One aromatic residue stands out on this surface: a tyrosine, partly greasy and partly polar, on a helix lined with acidic side chains. The target is FliS, the flagellar secretion chaperone from Pelotomaculum, whose family holds flagellin subunits before export. The binder is a nanobody, a single antibody domain that makes contact mostly through three loops, CDR1 to CDR3.

Nothing here is measured: the structures are models, and each effect on binding is a computational judgement drawn from how a structure predictor rates the interface. Whether any of these designs really binds is unknown.

Target sequence (FliS): MNSDNPYNKYRKNAVITANQPQLAEMLYTGAVKFIRQAISHVKNDNKQEAHNAIIRAQEIFEYLAETLNEKADIAFNLAHLYDYSYRRLVDANIAKDAEILKEVLGLAESLRDTWHEARQIVAEESEHADNADKLV
Starting nanobody: QVQLQESGGGLVQPGGSLRLSCAASGTVATRRTMGWYRQAPGKERELVASIYNDYLTAYAESVEGRFTISRDNVKNTLYLQMNSLKPEDTAMYYCRDFDGNSWGQGTQVTVSS

Modelled complex:
Amino acid sequence: MNSDNPYNKYRKNAVITANQPQLAEMLYTGAVKFIRQAISHVKNDNKQEAHNAIIRAQEIFEYLAETLNEKADIAFNLAHLYDYSYRRLVDANIAKDAEILKEVLGLAESLRDTWHEARQIVAEESEHADNADKLV
Amino acid sequence: QVQLQESGGGLVQPGGSLRLSCAASGTVATRRTMGWYRQAPGKERELVASIYNDYLTAYAESVEGRFTISRDNVKNTLYLQMNSLKPEDTAMYYCRDFDGNSWGQGTQVTVSS
Repeated sequence: MNSDNPYNKYRKNAVITANQPQLAEMLYTGAVKFIRQAISHVKNDNKQEAHNAIIRAQEIFEYLAETLNEKADIAFNLAHLYDYSYRRLVDANIAKDAEILKEVLGLAESLRDTWHEARQIVAEESEHADNADKLV
Repeated sequence: QVQLQESGGGLVQPGGSLRLSCAASGTVATRRTMGWYRQAPGKERELVASIYNDYLTAYAESVEGRFTISRDNVKNTLYLQMNSLKPEDTAMYYCRDFDGNSWGQGTQVTVSS
């Protein structure tokens, strides 16, 4: 192996093949925002506003699942994660449970950060224009 | 064959507003996800706003609160309302249909005093 980190190469491939990368990162960021709003509304006993925010987060995960590139190497894992997040948001909405919301928040933040970092790696490699020596 | 045609670009002073339009030919029923990209000289084309159906919108952090994406399915037109424009918003703006992977030819927005 050369100096390239194999974990970073795997993450780059996941980003470029699973969903459109810029859109996916924007949607994860949106999900984080709506889930944070939902947590605040639950804590303030604003049930209708919590419901509305949770629904918006659910719509994001539904969209991501519907538009996932099934041929991507990690598509099965992403489909499972999106479905889990959706189902946990439904549970949180029924119970108005901020702890379930915090669980899904953590998942959405991890997705956002993973996609952001992978896109940065792709941008850095393009600037160096050094791909001829890269391991397959 | 599906065509996208942007309009509404121009020269505007900082703090001004513009409304971009993207007229689409063909059926709207197959265009669930659409968006606006921009490309400044020497930079990569970046996604600035997206809309799924009529309601699921997302924005790049650099334009959130200032730009609003919308669509009119009767007129088969996508819009981008751009308020509080800054010199950094200067770019060629492109409409994209994600479902058909189609792009318009672009409309230039220049923000300059």

Residues are numbered sequentially along each chain. The tyrosine is Y63 of FliS. Near it lie a greasy strip (L23, M26, L27, F34, I60), an acidic edge (E59, E62, E66), and a polar end (N19, Q20). The starting nanobody reaches Y63 with T33, Y52 and L56, while its framework residues R45 and L47 make backbone H-bonds to target Q22, and its E64 forms a salt bridge with target K33. This design is the first template; a mutation is carried forward only when a step improves on the template.

Step 1: Y52L and F98A

Y52L in CDR2 and F98A in CDR3 are together predicted to impair binding severely. In the template, Y52 lies against target Y63 and H-bonds to E66, while F98 covers Q20 and L23. Both mutations remove an aromatic ring, and Y52L also removes a hydroxyl. The model no longer places the mutant reliably, so there are no new contacts to compare and the blame can't be divided. The template is unchanged.

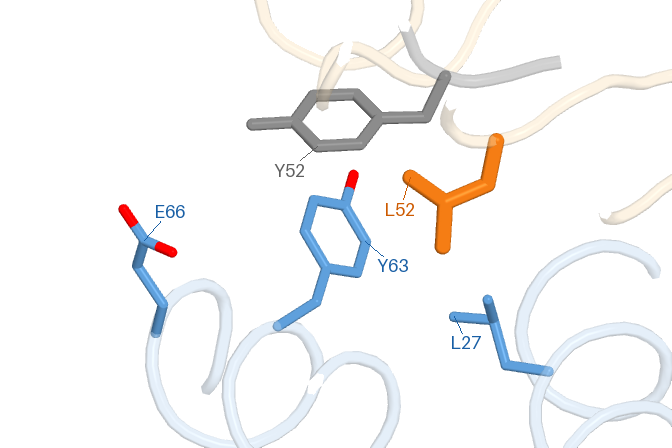
Y52L, with the old side chain in gray, the new one in orange, and target residues L27, Y63 and E66 in blue. Dashes in these pictures mark polar contacts in a single prediction; only those that persist from model to model count as bonds in the text.

Step 2: T33I, S50A and L56A

This trio, T33I in CDR1 with S50A and L56A in CDR2, is predicted to diminish binding. T33 gives up its H-bond to target Y63, though I33 gains contact with L23 and L27. Position 50 only grazes L23 and M26 before and after. L56, which sits against E59, I60 and Y63, becomes a small alanine that makes only slight contact. Lost greasy surface at position 56 may contribute, but the backbone H-bonds from R45 and L47 to Q22 vanish too, and the three mutations aren't separated. The template stays.

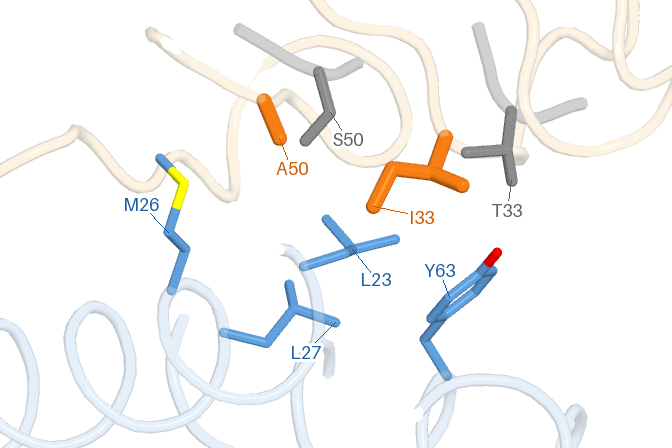
T33I and S50A, near target residues L23, M26, L27 and Y63.

Step 3: D54K and A58L

D54K and A58L, both in CDR2, are predicted to improve binding. A58 touches only M26 of the target; L58 reaches M26, L27 and F34. A larger greasy side chain suits this greasy strip, which probably helps. Position 54 has no steady contact in either form, so the role of the new lysine is unclear. The gain comes even though R32 loses its salt bridge with E66. Both mutations enter the template.

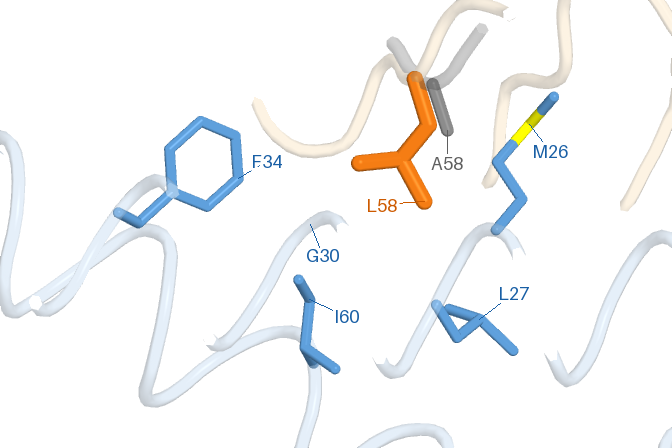
A58L, near target residues M26, L27, G30, F34 and I60.

Step 4: T33V and N53D

With T33V in CDR1 and N53D in CDR2, the complex is predicted to be destabilized. T33 both touches target Y63 and H-bonds to it; V33 keeps the touch, adds L23, and loses the H-bond. N53 H-bonds to E59, whereas D53 has no steady contact. A negative aspartate beside a negative glutamate is a likely source of trouble, though the lost H-bond at position 33 could matter as well. Neither mutation is kept.

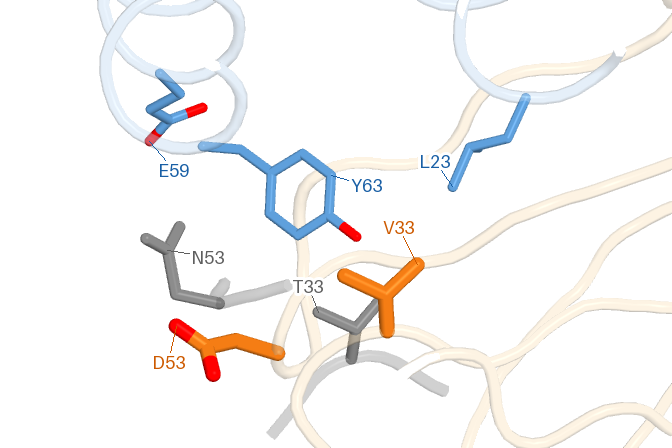
T33V and N53D, near target residues L23, E59 and Y63.

Step 5: T33A and S50L

T33A in CDR1 and S50L in CDR2 are predicted to boost binding. A33 still rests against Y63 but has no H-bond to it. Meanwhile L50 turns a slight contact into a firm one with L23, M26 and L27. The likeliest reason is that leucine offers these greasy residues a matching surface, which serine cannot. Contacts shift elsewhere too: Y52 gains L27 and R96 gains Q20, while L47 loses L23 and L56 loses I60. Both mutations join the template.

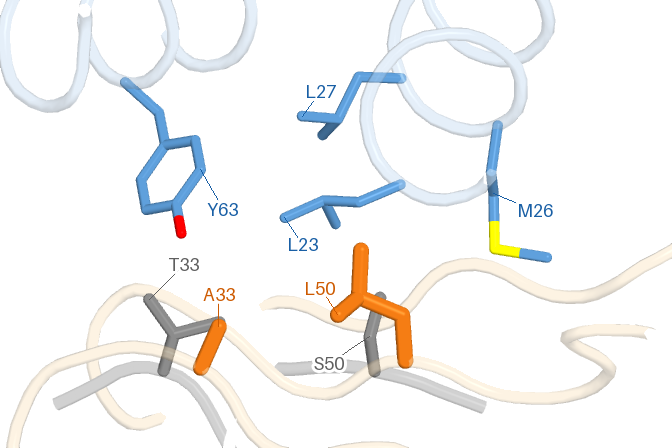
S50L and T33A, near target residues L23, M26, L27 and Y63.

Step 6: A33F, T57Y and Y59W

A33F in CDR1, taken with T57Y and Y59W in CDR2, is predicted to destabilize the complex by a wide margin. F33 adds L23 to its contact with Y63, Y57 keeps its backbone H-bond to target R56 and also leans on it, and W59 grazes M26, K33 and R56. Yet the nanobody shifts on the target, and L50 loses both L23 and L27. Three bulkier side chains may be more than the existing fit can absorb, but no single one can be blamed. The template stays.

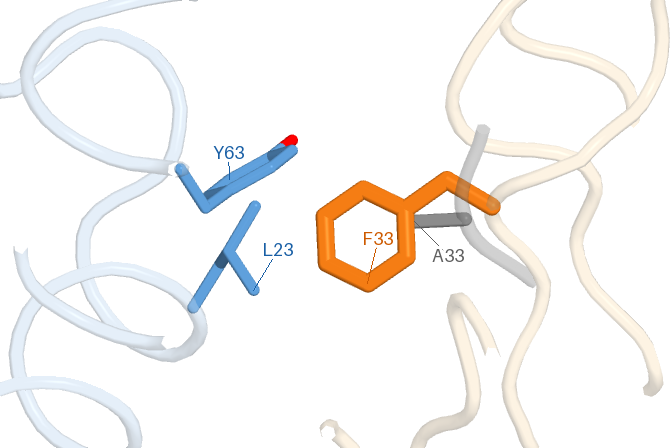
A33F, near target residues L23 and Y63.

Step 7: Y52L, Y55G and F98A

Y52L and F98A return, now with Y55G in CDR2, and this time the set is predicted to improve binding. L52 touches L27, E59 and Y63, where Y52 met only L27 and Y63. Y55 had no steady contact to lose. A98 gives up the ring's contact with Q20 and L23, but its backbone now H-bonds to N19 and Q20. K54 also comes into play, with a salt bridge to E62; opposite charges make that a sensible pairing. Step 1 tried two of these mutations on a different template and without Y55G, so their value seems to depend on the surroundings. All three are carried forward.

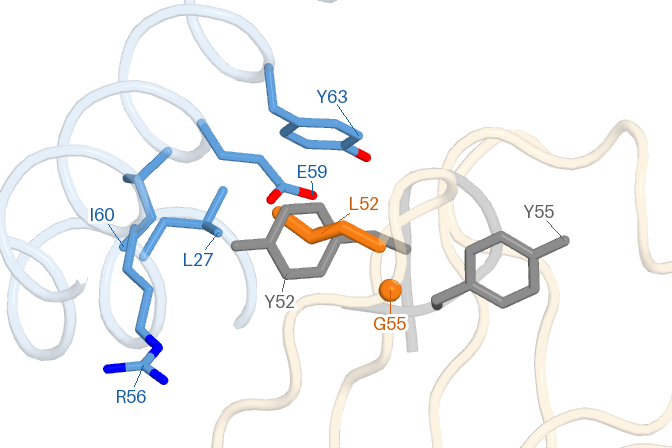
Y52L and Y55G, near target residues L27, R56, E59, I60 and Y63.

Step 8: R32S, A33F and Y59L

R32S and A33F in CDR1, plus Y59L in CDR2, are predicted to diminish binding. R32 lies against target T67, while the shorter S32 only brushes Y63. F33 again gains L23, and L50 again loses L23 and L27, just as in step 6. That repeat suggests a large ring at position 33 disturbs the neighboring leucine, although A33F has company both times. Position 59 merely grazes M26 in either form. None of the three is adopted.

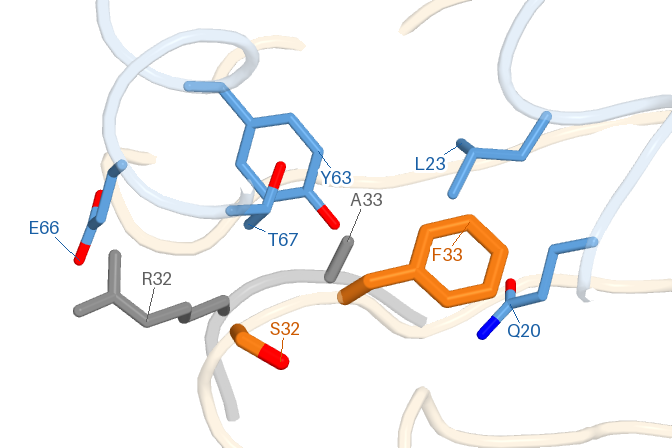
R32S and A33F, near target residues Q20, L23, Y63, E66 and T67.

Step 9: R32K, L52F and L58P

R32K in CDR1, with L52F and L58P in CDR2, is predicted to impair binding drastically. Before the change, R32 touches T67, L52 covers L27, E59 and Y63, and L58 covers M26, L27, F34 and I60. Afterwards the model offers no dependable placement, so the contacts can't explain the drop. Proline is a natural suspect because it restricts the backbone, but that remains a guess. The template holds.

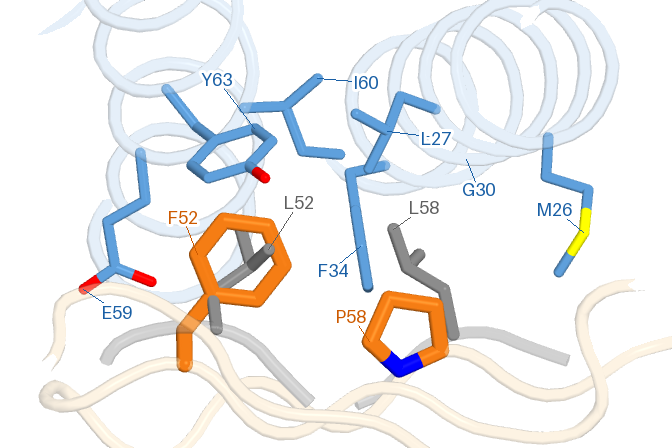
L52F and L58P, near target residues M26, L27, G30, F34, E59, I60 and Y63.

Step 10: L56F and D97E

L56F in CDR2 and D97E in CDR3 are together predicted to impair binding. F56 touches the same four target residues as L56: F34, R56, E59 and I60. The clearer change is around Q20, where position 97 loses its backbone H-bond, Y37 loses an H-bond and R96 loses contact. Weaker hold on this polar residue could account for the result, though L58 also loses I60. Both mutations are dropped.

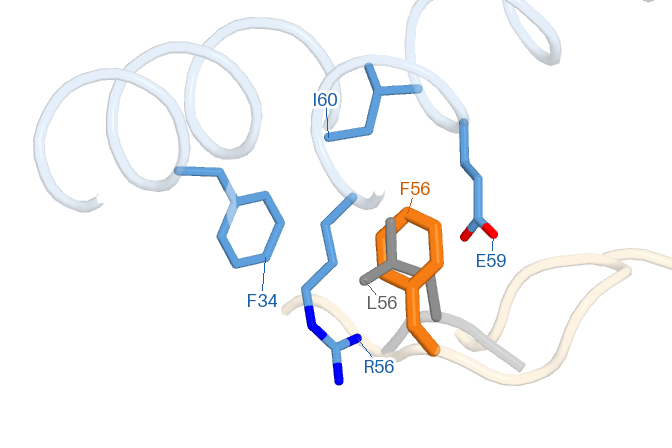
L56F, near target residues F34, R56, E59 and I60.

Step 11: L52V, D97L and G100Y

L52V in CDR2, joined by D97L and G100Y in CDR3, is predicted to destabilize the complex. V52 is shorter than leucine and only grazes L27, losing E59 and Y63. In CDR3, the backbone H-bonds from position 97 to Q20 and from position 100 to N19 both disappear, leaving faint contact with Q20. Less greasy contact and fewer H-bonds point the same way, but their shares can't be separated. The template is untouched.

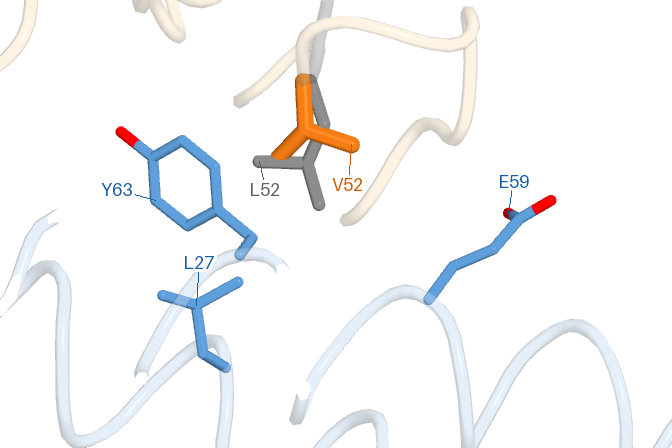
L52V, near target residues L27, E59 and Y63.

Step 12: K54S and A98F

K54S in CDR2 and A98F in CDR3 are predicted to leave binding about as it was. S54 swaps the salt bridge with E62 for an H-bond to E59. F98 regains contact with Q20 and L23 and keeps the backbone H-bond to Q20, but not the one to N19. Y37 and R96 also let go of Q20. Gains and losses may simply cancel. With no improvement, the template keeps K54 and A98.

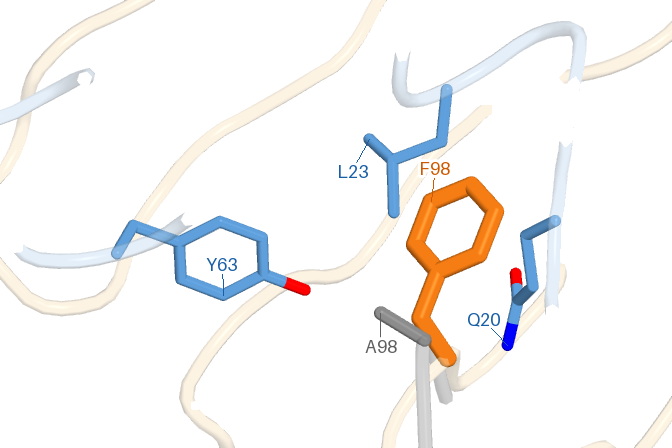
A98F, near target residues Q20, L23 and Y63.

Step 13: A33R, R96L and A98D

A33R in CDR1, together with R96L and A98D in CDR3, is predicted to diminish binding. R33 does well locally, touching L23 and Y63 and H-bonding to Y63. But L96 loses its contact with Q20, D98 loses the backbone H-bonds to N19 and Q20, and the whole nanobody shifts. The loosened polar end probably outweighs what R33 gains. The template stays as it was.

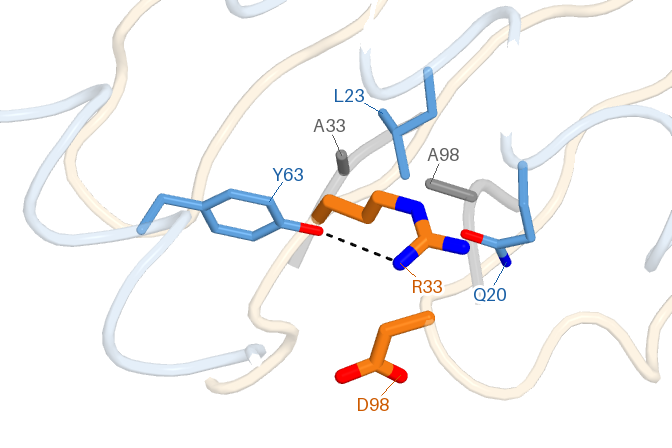
A33R and A98D, near target residues Q20, L23 and Y63.

Step 14: L52Q and D97G

L52Q in CDR2 and D97G in CDR3 are predicted to impair binding strongly. Q52 H-bonds to the backbone of E59 and still touches Y63, but it leaves L27. G97 keeps the backbone H-bond to Q20, so that contact can't explain the fall. A polar side chain in place of a greasy one beside L27 is a plausible cause; K54 and L56 also lose contact with E59. Neither mutation is carried forward.

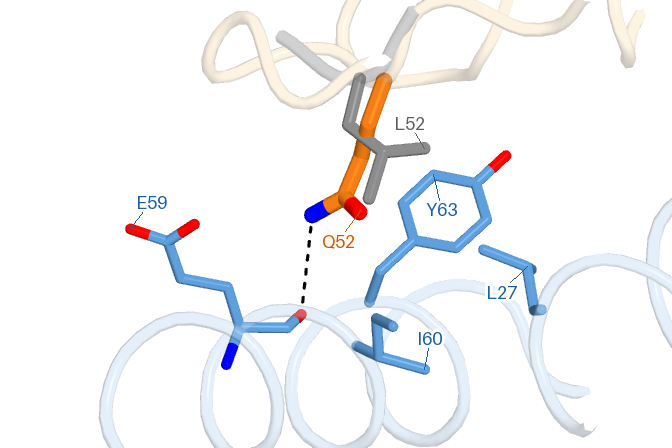
L52Q, near target residues L27, E59, I60 and Y63.

Step 15: A33I and D99G

A33I in CDR1 and D99G in CDR3 are predicted to destabilize the complex greatly. I33 rests against Y63 just as A33 does, and position 99 makes only slight contacts in both forms. L58 loses I60, but such modest changes don't account for so large a drop. The template remains in place.

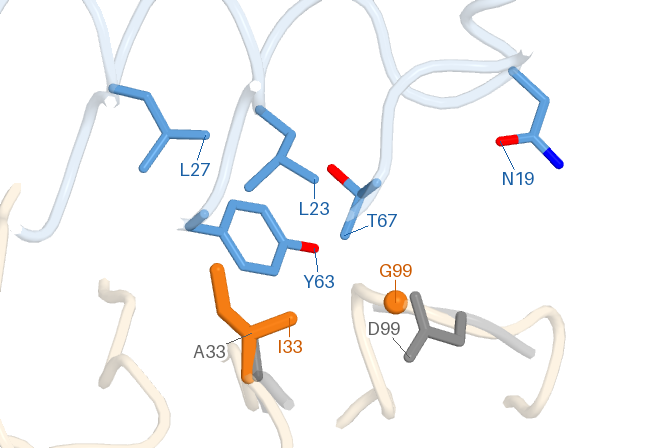
A33I and D99G, near target residues N19, L23, L27, Y63 and T67.

The best design

The best design is the template from step 7. It carries T33A, S50L, Y52L, D54K, Y55G, A58L and F98A, and is predicted to bind far better than the starting nanobody.

Best nanobody: QVQLQESGGGLVQPGGSLRLSCAASGTVATRRAMGWYRQAPGKERELVALILNKGLTLYAESVEGRFTISRDNVKNTLYLQMNSLKPEDTAMYYCRDADGNSWGQGTQVTVSS

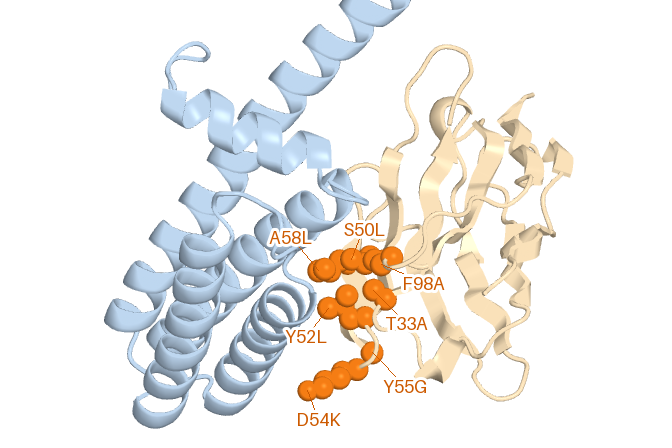
The whole complex, with FliS in pale blue, the nanobody in pale orange, and the side chains that differ from the start as orange spheres.

What this target wants from a binder

The predictions favor a greasy CDR2 against the helices of FliS. Leucines at positions 50, 52, 56 and 58 together cover L23, M26, L27, F34, I60 and Y63. Leucine at 50 and 58 arrives in steps that improve the prediction. At 56, both alanine and phenylalanine appear in weaker designs. At 52, leucine fails in the first template and succeeds in a later one, where phenylalanine, valine and glutamine all come with losses.

Position 33, facing Y63, seems to want something small. Alanine is in the best design, while isoleucine, valine, phenylalanine and arginine all appear in steps that fall short, always with companions. Extra contact there is no guarantee of a better complex.

The acidic edge suits a positive charge, such as K54 facing E62, though serine does about as well in a paired test. Avoid placing a negative charge beside E59.

At the polar end, CDR3 holds N19 and Q20 largely through backbone H-bonds from positions 97, 98 and 100. Steps that lose several of these tend to score worse, but step 12 shows some loss can be tolerated. Keeping D97 and G100 is the cautious choice. At 98, alanine and phenylalanine look similar, while aspartate appears only in a weaker design.

Finally, most of these mutations are tested in groups, so treat each preference as a lead to be checked one mutation at a time.